The target is Ycf34, a bacterial iron-sulfur protein, and the sequence used here may be just one domain of it.

Target sequence: MCICVDCRWVDRCQAYHAVERQHGVDHLSDVPDFEPRSPRIHVSVMDLPGGGAGIEWDVRACSSFTPDPGRWGRLRPGQAVPD

The binder is an antibody Fv, with a heavy chain (HC) and a light chain (LC).

Starting design: VH: QVQLPESGPRLVKPSETLSLTCSVSGESISRNRVYWTWIRQHPGKGLEWIGNIYRNGAISYSPSLKTRLTISIDTSKNQFYLRLNSATAADTAVYYCAREAPNNESSPYAYLVMDVWGQGTTVTVSS VL: DIVMTQSPLSLPVTPGEPASISCRSSQSEEHDYLILLLDWYLQKPGQSPQLLIYLVSYRFSGVPDRFSGSGSGTYFTLKISRVEAEDVGVYYCMQLFLTTPTFGQGTKVEIK

The site spans a helical stretch from Gln14 to His23, the following loop through Val31, and strands running out to Trp57. Numbering is sequential along each chain, and residues without an HC or LC label belong to the target. All structures and outcomes here are predictions from a model, plausible but never measured.

## Design 1: HC 59

Q: In CDR-H2, HC Ile59 forms a backbone hydrogen bond with Asp30 and rests against Val31. What does HC I59R do to the starting design?

A: Predicted affinity is higher, and this becomes the current lead. Arginine makes the same contacts, so they leave the gain unexplained.

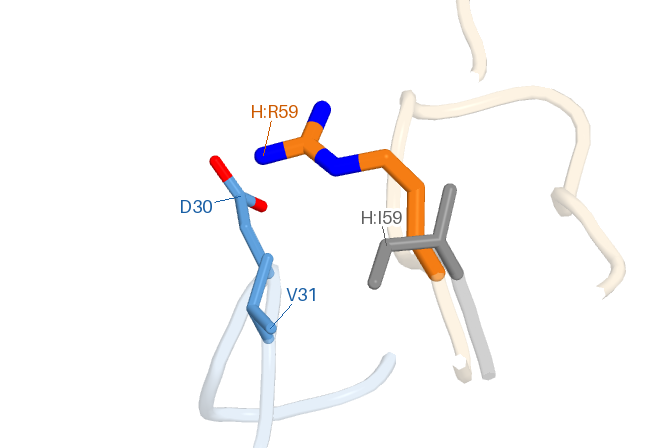
HC I59R beside Asp30 and Val31, with the old side chain gray, the new one orange and target residues blue. Here and below, any dashes link polar atoms that lie close in one sampled model; the text counts only contacts that most of the models share.

## Design 2: HC 108

Q: HC Pro108, in CDR-H3, only grazes Gln22. How does HC P108L fare?

A: It is predicted to be tolerated, and the lead stays. Leucine is equally peripheral, so probably little depends on this side chain.

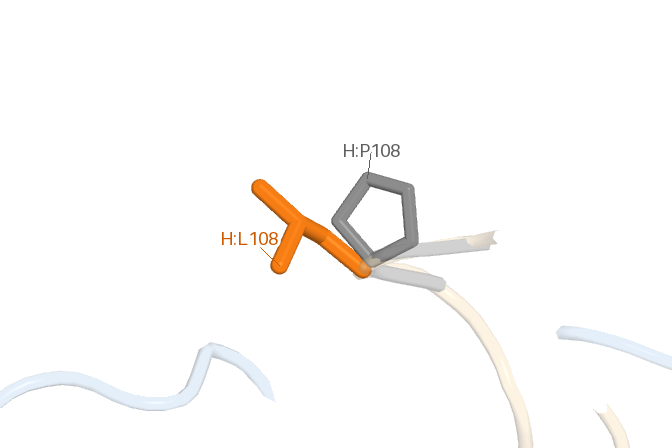
HC P108L, with no target residue near enough to draw.

## Design 3: HC 111 and LC 58

Q: HC Tyr111 in CDR-H3 touches Ile55 and pairs backbones with Ala53. LC Tyr58 in CDR-L2 covers Val45 and Ala53 and hydrogen-bonds to Asp47. What follows from HC Y111N with LC Y58F?

A: The pair ranks lower and is dropped. Nonpolar contacts at both positions persist, but both hydrogen bonds disappear. Either loss could matter, and neither change is tested alone.

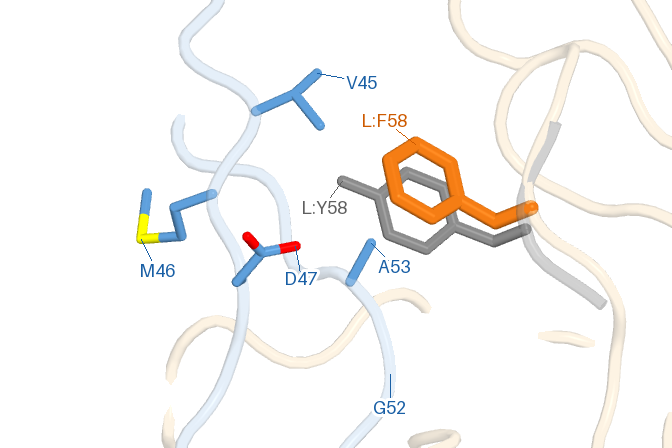
LC Y58F near Val45, Asp47 and Ala53.

## Design 4: HC 59

Q: HC Arg59 holds the Asp30 backbone and touches Val31. What about HC R59T?

A: Predicted binding is unchanged, so arginine stays. Threonine trades the Val31 contact for another hydrogen bond to the Asp30 backbone. Positive charge appears unnecessary here.

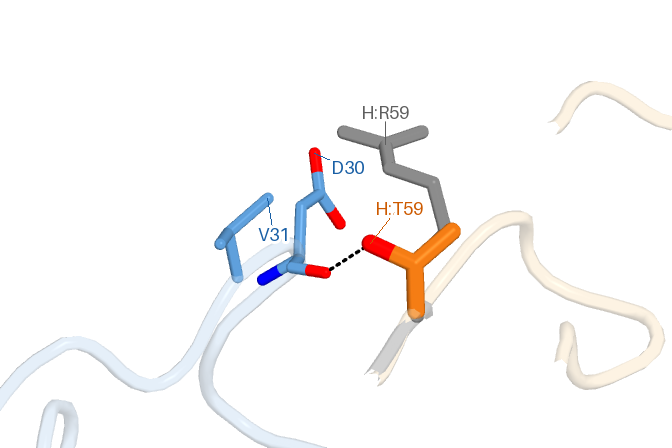
HC R59T beside Asp30 and Val31.

## Design 5: HC 107

Q: HC Ser107, in CDR-H3, lies against Leu48. What is the effect of HC S107I?

A: The design ranks level with the current lead and is not kept. Isoleucine still meets Leu48. Elsewhere CDR-H3 gains contacts while the LC loses some at Ala53 and Ile55, perhaps cancelling out.

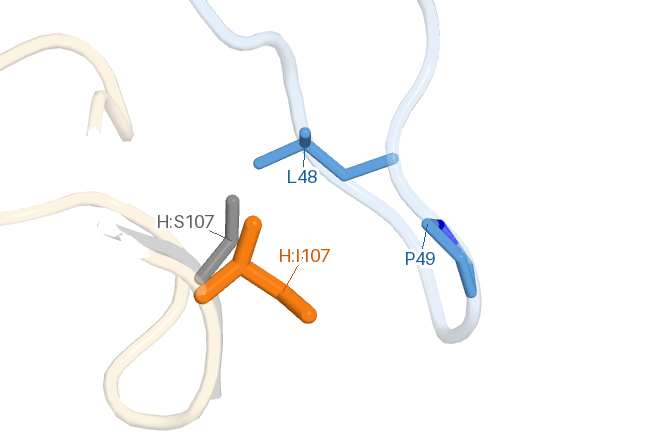
HC S107I near Leu48 and Pro49.

## Design 6: HC 109

Q: HC Tyr109, in CDR-H3, lies along Glu56, and its backbone hydrogen-bonds to Gln22 and Ile55. How does HC Y109K compare?

A: Predicted affinity is about the same, and tyrosine stays. Lysine keeps those contacts and adds a salt bridge to Glu56. The cost of shedding water from both charges may offset their attraction.

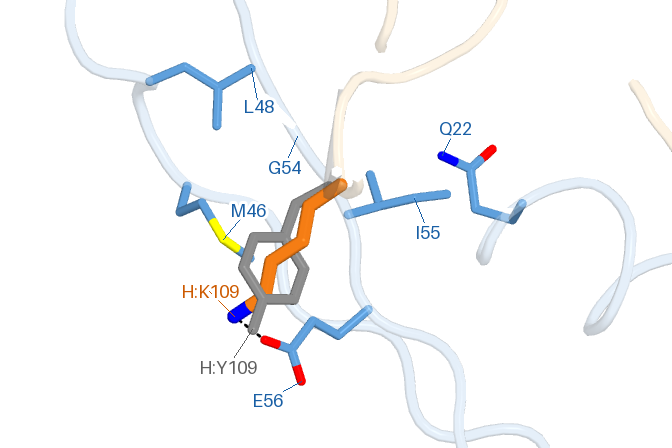
HC Y109K among Gln22, Ile55 and Glu56.

## Design 7: LC 58

Q: LC Tyr58 meets Val45 and Ala53 and bonds to Asp47. What happens with LC Y58W?

A: The change is predicted to be tolerated, without displacing the lead. Tryptophan loses the hydrogen bond but spreads over Val45, Asp47, Gly52 and Ala53, and that broader coverage may compensate.

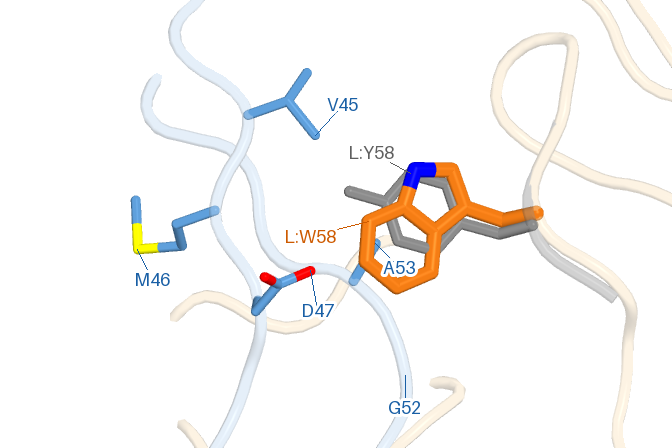
LC Y58W near Val45, Asp47, Gly52 and Ala53.

## Design 8: LC 55

Q: LC Leu55, in CDR-L2, sits against the target's Ile55. What does LC L55K bring?

A: Predicted affinity is far lower, and the change is rejected. Lysine shifts to Val45 and Ala53, while LC Tyr54 loses its hydrogen bond to Ala53 and LC Tyr58 leaves Val45. A charge on this nonpolar patch, with no acidic partner, is probably costly.

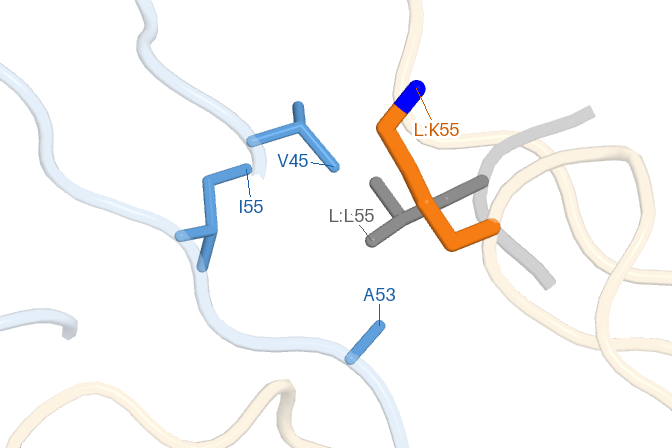
LC L55K by the target's Val45, Ala53 and Ile55.

## Design 9: HC 32

Q: HC Asn32, in CDR-H1, just brushes Gly24. Where does HC N32R rank?

A: It ranks alongside the current lead, which stands. Arginine hydrogen-bonds to the Gly24 backbone, but at the rim of the interface water may serve that backbone equally well.

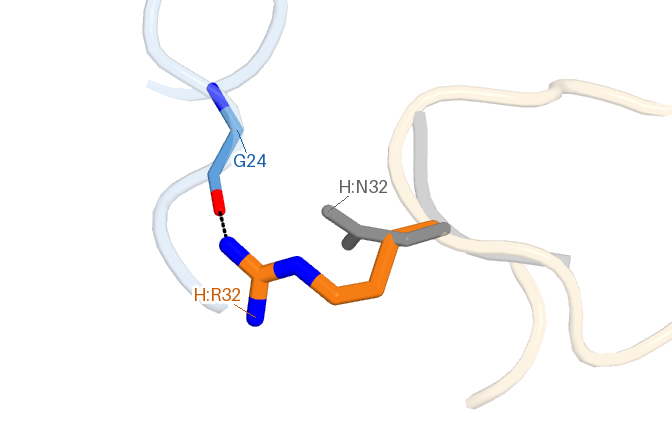
HC N32R next to Gly24.

## Design 10: LC 55

Q: LC Leu55 contacts the target's Ile55. How does LC L55F fare?

A: It is expected to reduce affinity, so leucine stays. Phenylalanine reaches Val45, Ala53 and Ile55, but LC Leu36 loses Val45 and LC Tyr54 no longer rests on Ala53. The ring probably crowds its neighbours, suggesting that size matters here as well as polarity.

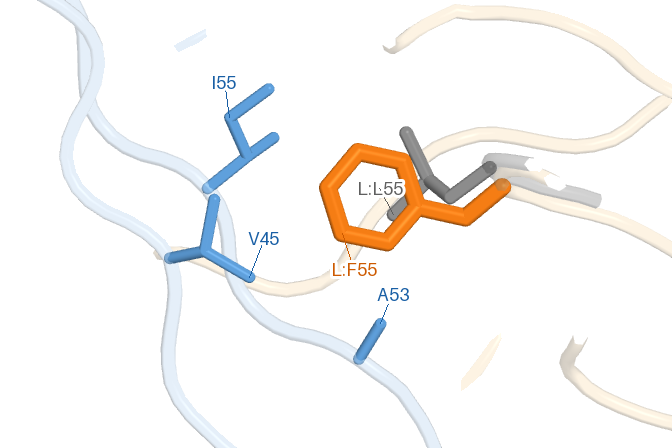
LC L55F by the target's Val45, Ala53 and Ile55.

## Design 11: HC 58

Q: HC Ala58, in CDR-H2, nestles against His27 and Asp30. What comes of HC A58G?

A: Predicted binding is unchanged, and alanine is retained. Glycine only skims the target, but HC Arg59 gains a salt bridge to Asp30, possibly making up for the missing methyl group.

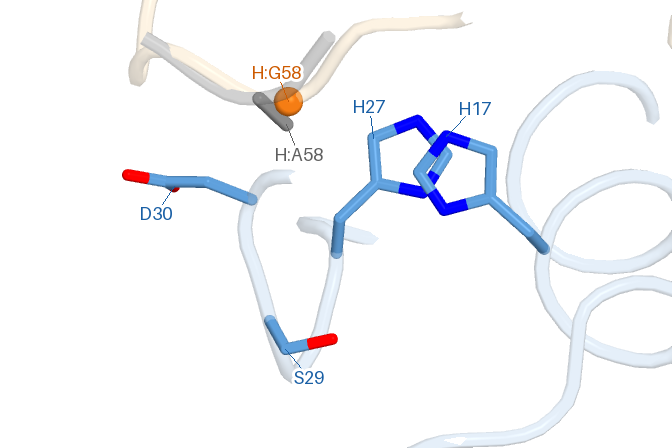
HC A58G near His17, His27, Ser29 and Asp30.

## Design 12: HC 35 and HC 104

Q: HC Tyr35 in CDR-H1 lies against Arg21 and His27, hydrogen-bonding to the latter. HC Asn104 in CDR-H3 touches Leu48 and bonds to the backbones of Pro49 and Gly51. What do HC Y35E and HC N104L do together?

A: They are predicted to be damaging and are discarded. Glutamate keeps the Arg21 contact and His27 bond but covers His27 less. Leucine meets Leu48, yet its side chain cannot hydrogen-bond to the turn. The backbone bond between HC Tyr111 and Ala53 also goes. Either change could be responsible.

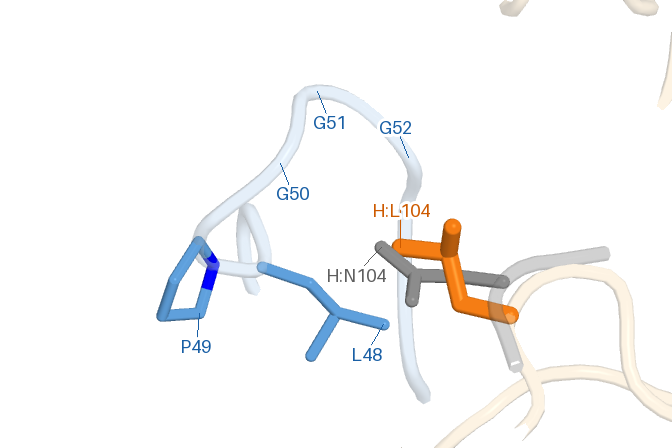
HC N104L by Leu48, Pro49, Gly50 and Gly51.

## Design 13: HC 106 and HC 109

Q: In CDR-H3, HC Ser106 has no lasting target contact, while HC Tyr109 engages Gln22, Ile55 and Glu56. What about HC S106G with HC Y109R?

A: Predicted binding is improved, and both enter the current lead. Glycine remains off the target. Arginine loses the Gln22 bond, keeps the Ile55 backbone pairing and forms a salt bridge with Glu56. Lysine made that bridge without benefit, so arginine's shape, glycine's flexibility or both may be what helps.

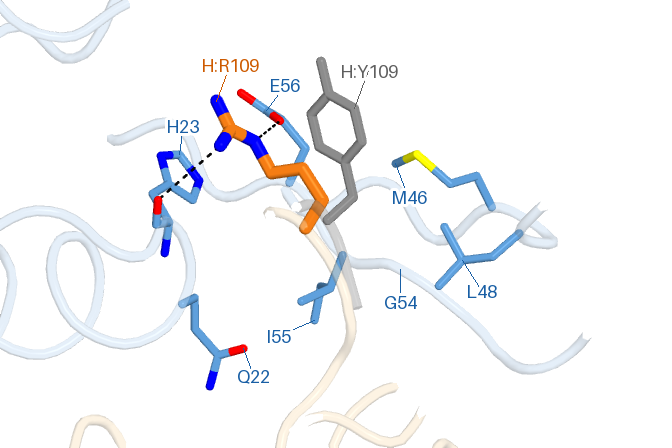
HC Y109R among Gln22, His23, Ile55 and Glu56.

## Design 14: HC 56

Q: HC Asn56, in CDR-H2, makes only glancing contact with Asp30. What does HC N56K do?

A: It is expected to enhance affinity and joins the current lead. Lysine forms a salt bridge with Asp26, and HC Tyr54 settles against His27. A longer, positive side chain likely suits this acidic loop.

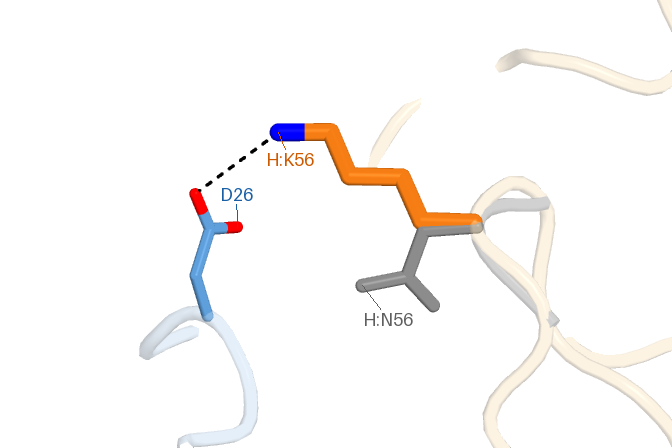
HC N56K beside Asp26.

## Design 15: LC 33

Q: LC Tyr33, in CDR-L1, leans on Ile41 and Val43. How does LC Y33F compare?

A: Predicted affinity holds steady, and the lead is unaltered. Phenylalanine keeps both contacts and adds Trp57, suggesting that this nonpolar surface has no need of the hydroxyl.

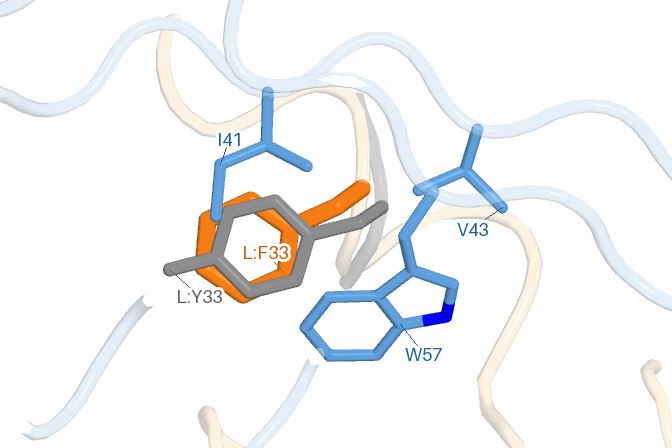
LC Y33F near Ile41, Val43 and Trp57.

## Design 16: HC 54

Q: HC Tyr54, in CDR-H2, rests against His27. What follows from HC Y54I?

A: It is predicted to be tolerated but is not adopted. Isoleucine hardly reaches His27, so the ring's contact probably contributes little.

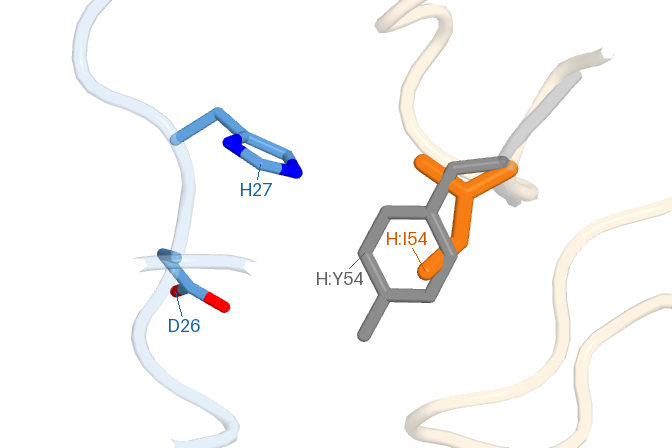
HC Y54I near Asp26 and His27.

## Design 17: HC 107

Q: HC Ser107 touches Leu48. What happens with HC S107N?

A: Predicted binding is unchanged, and serine stays. Asparagine meets Leu48 just as serine and isoleucine do, so polarity seems unimportant here.

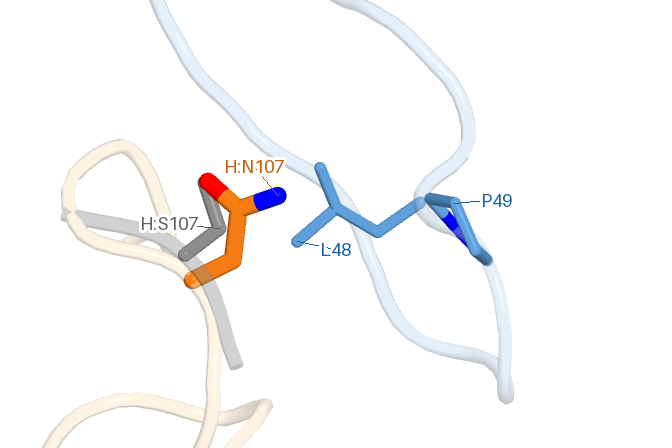
HC S107N near Leu48 and Pro49.

## Design 18: HC 56 and HC 110

Q: HC Lys56 pairs with Asp26, while HC Ala110 in CDR-H3 lightly touches Leu48, Ala53 and Gly54. How do HC K56Y and HC A110Y fare?

A: The design ranks lower, and neither is kept. HC Tyr56 touches Asp26 without a salt bridge. HC Tyr110 bonds to the backbones of Arg21, Gln22 and Gly24, while HC Arg33 loses its hold on Gln22 and Gly24. The lost charge pair, this apparent competition or both could explain the drop.

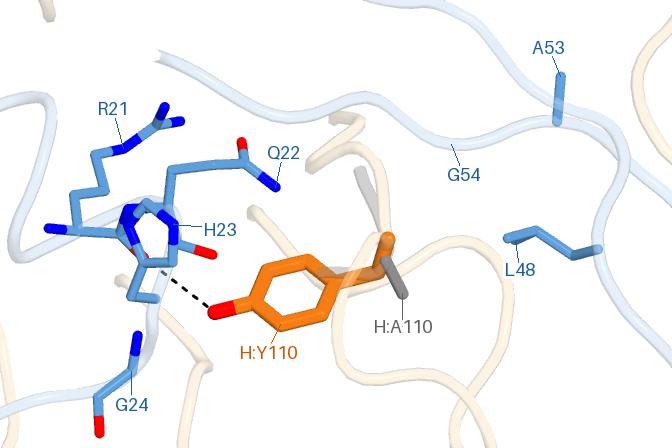
HC A110Y among Arg21, Gln22, His23 and Gly24.

## What the target wants

The best design overall is design 14, carrying HC N56K, I59R, S106G and Y109R. It ranks far higher than the start, and its interface is modelled with confidence.

Final design: VH: QVQLPESGPRLVKPSETLSLTCSVSGESISRNRVYWTWIRQHPGKGLEWIGNIYRKGARSYSPSLKTRLTISIDTSKNQFYLRLNSATAADTAVYYCAREAPNNEGSPRAYLVMDVWGQGTTVTVSS VL: DIVMTQSPLSLPVTPGEPASISCRSSQSEEHDYLILLLDWYLQKPGQSPQLLIYLVSYRFSGVPDRFSGSGSGTYFTLKISRVEAEDVGVYYCMQLFLTTPTFGQGTKVEIK

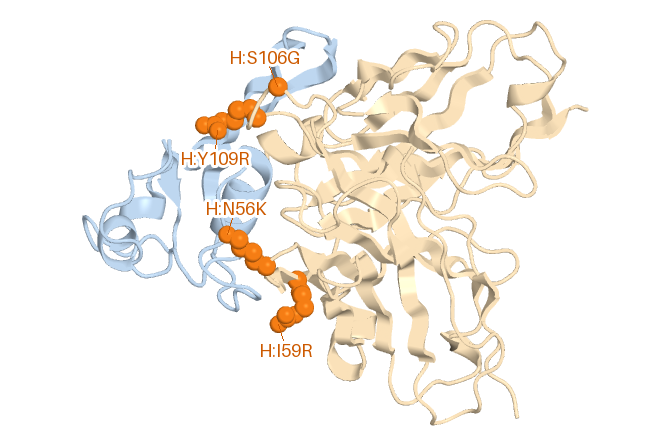
The final complex, with the target pale blue, the binder pale orange and side chains that differ from the start as orange spheres.

The predictions favor positive side chains facing the target's acids: lysine at HC 56 for Asp26, and arginine at HC 109 for Glu56, the latter tested only alongside HC Gly106. At HC 59, arginine or threonine serves, and the backbone bond to Asp30 persists throughout. Around the helix, HC Glu100 pairs with Arg21 and HC Arg33 holds the Gln22 backbone, though neither is varied.

On the strands, the predictions favor nonpolar cover for Ile41, Val43, Val45 and Ala53: an aromatic ring at LC 33, leucine at LC 55, and tyrosine or tryptophan at LC 58. They also favor keeping HC Tyr35, Asn104, Ala110 and Tyr111, although the evidence comes only from paired changes.

HC 32, 54, 58, 107 and 108 accept the substitutions tried without predicted gain. The clearest things to avoid are a charge or a bulky ring at LC 55. Extra contacts that displace a neighbour's also tend to bring no predicted benefit.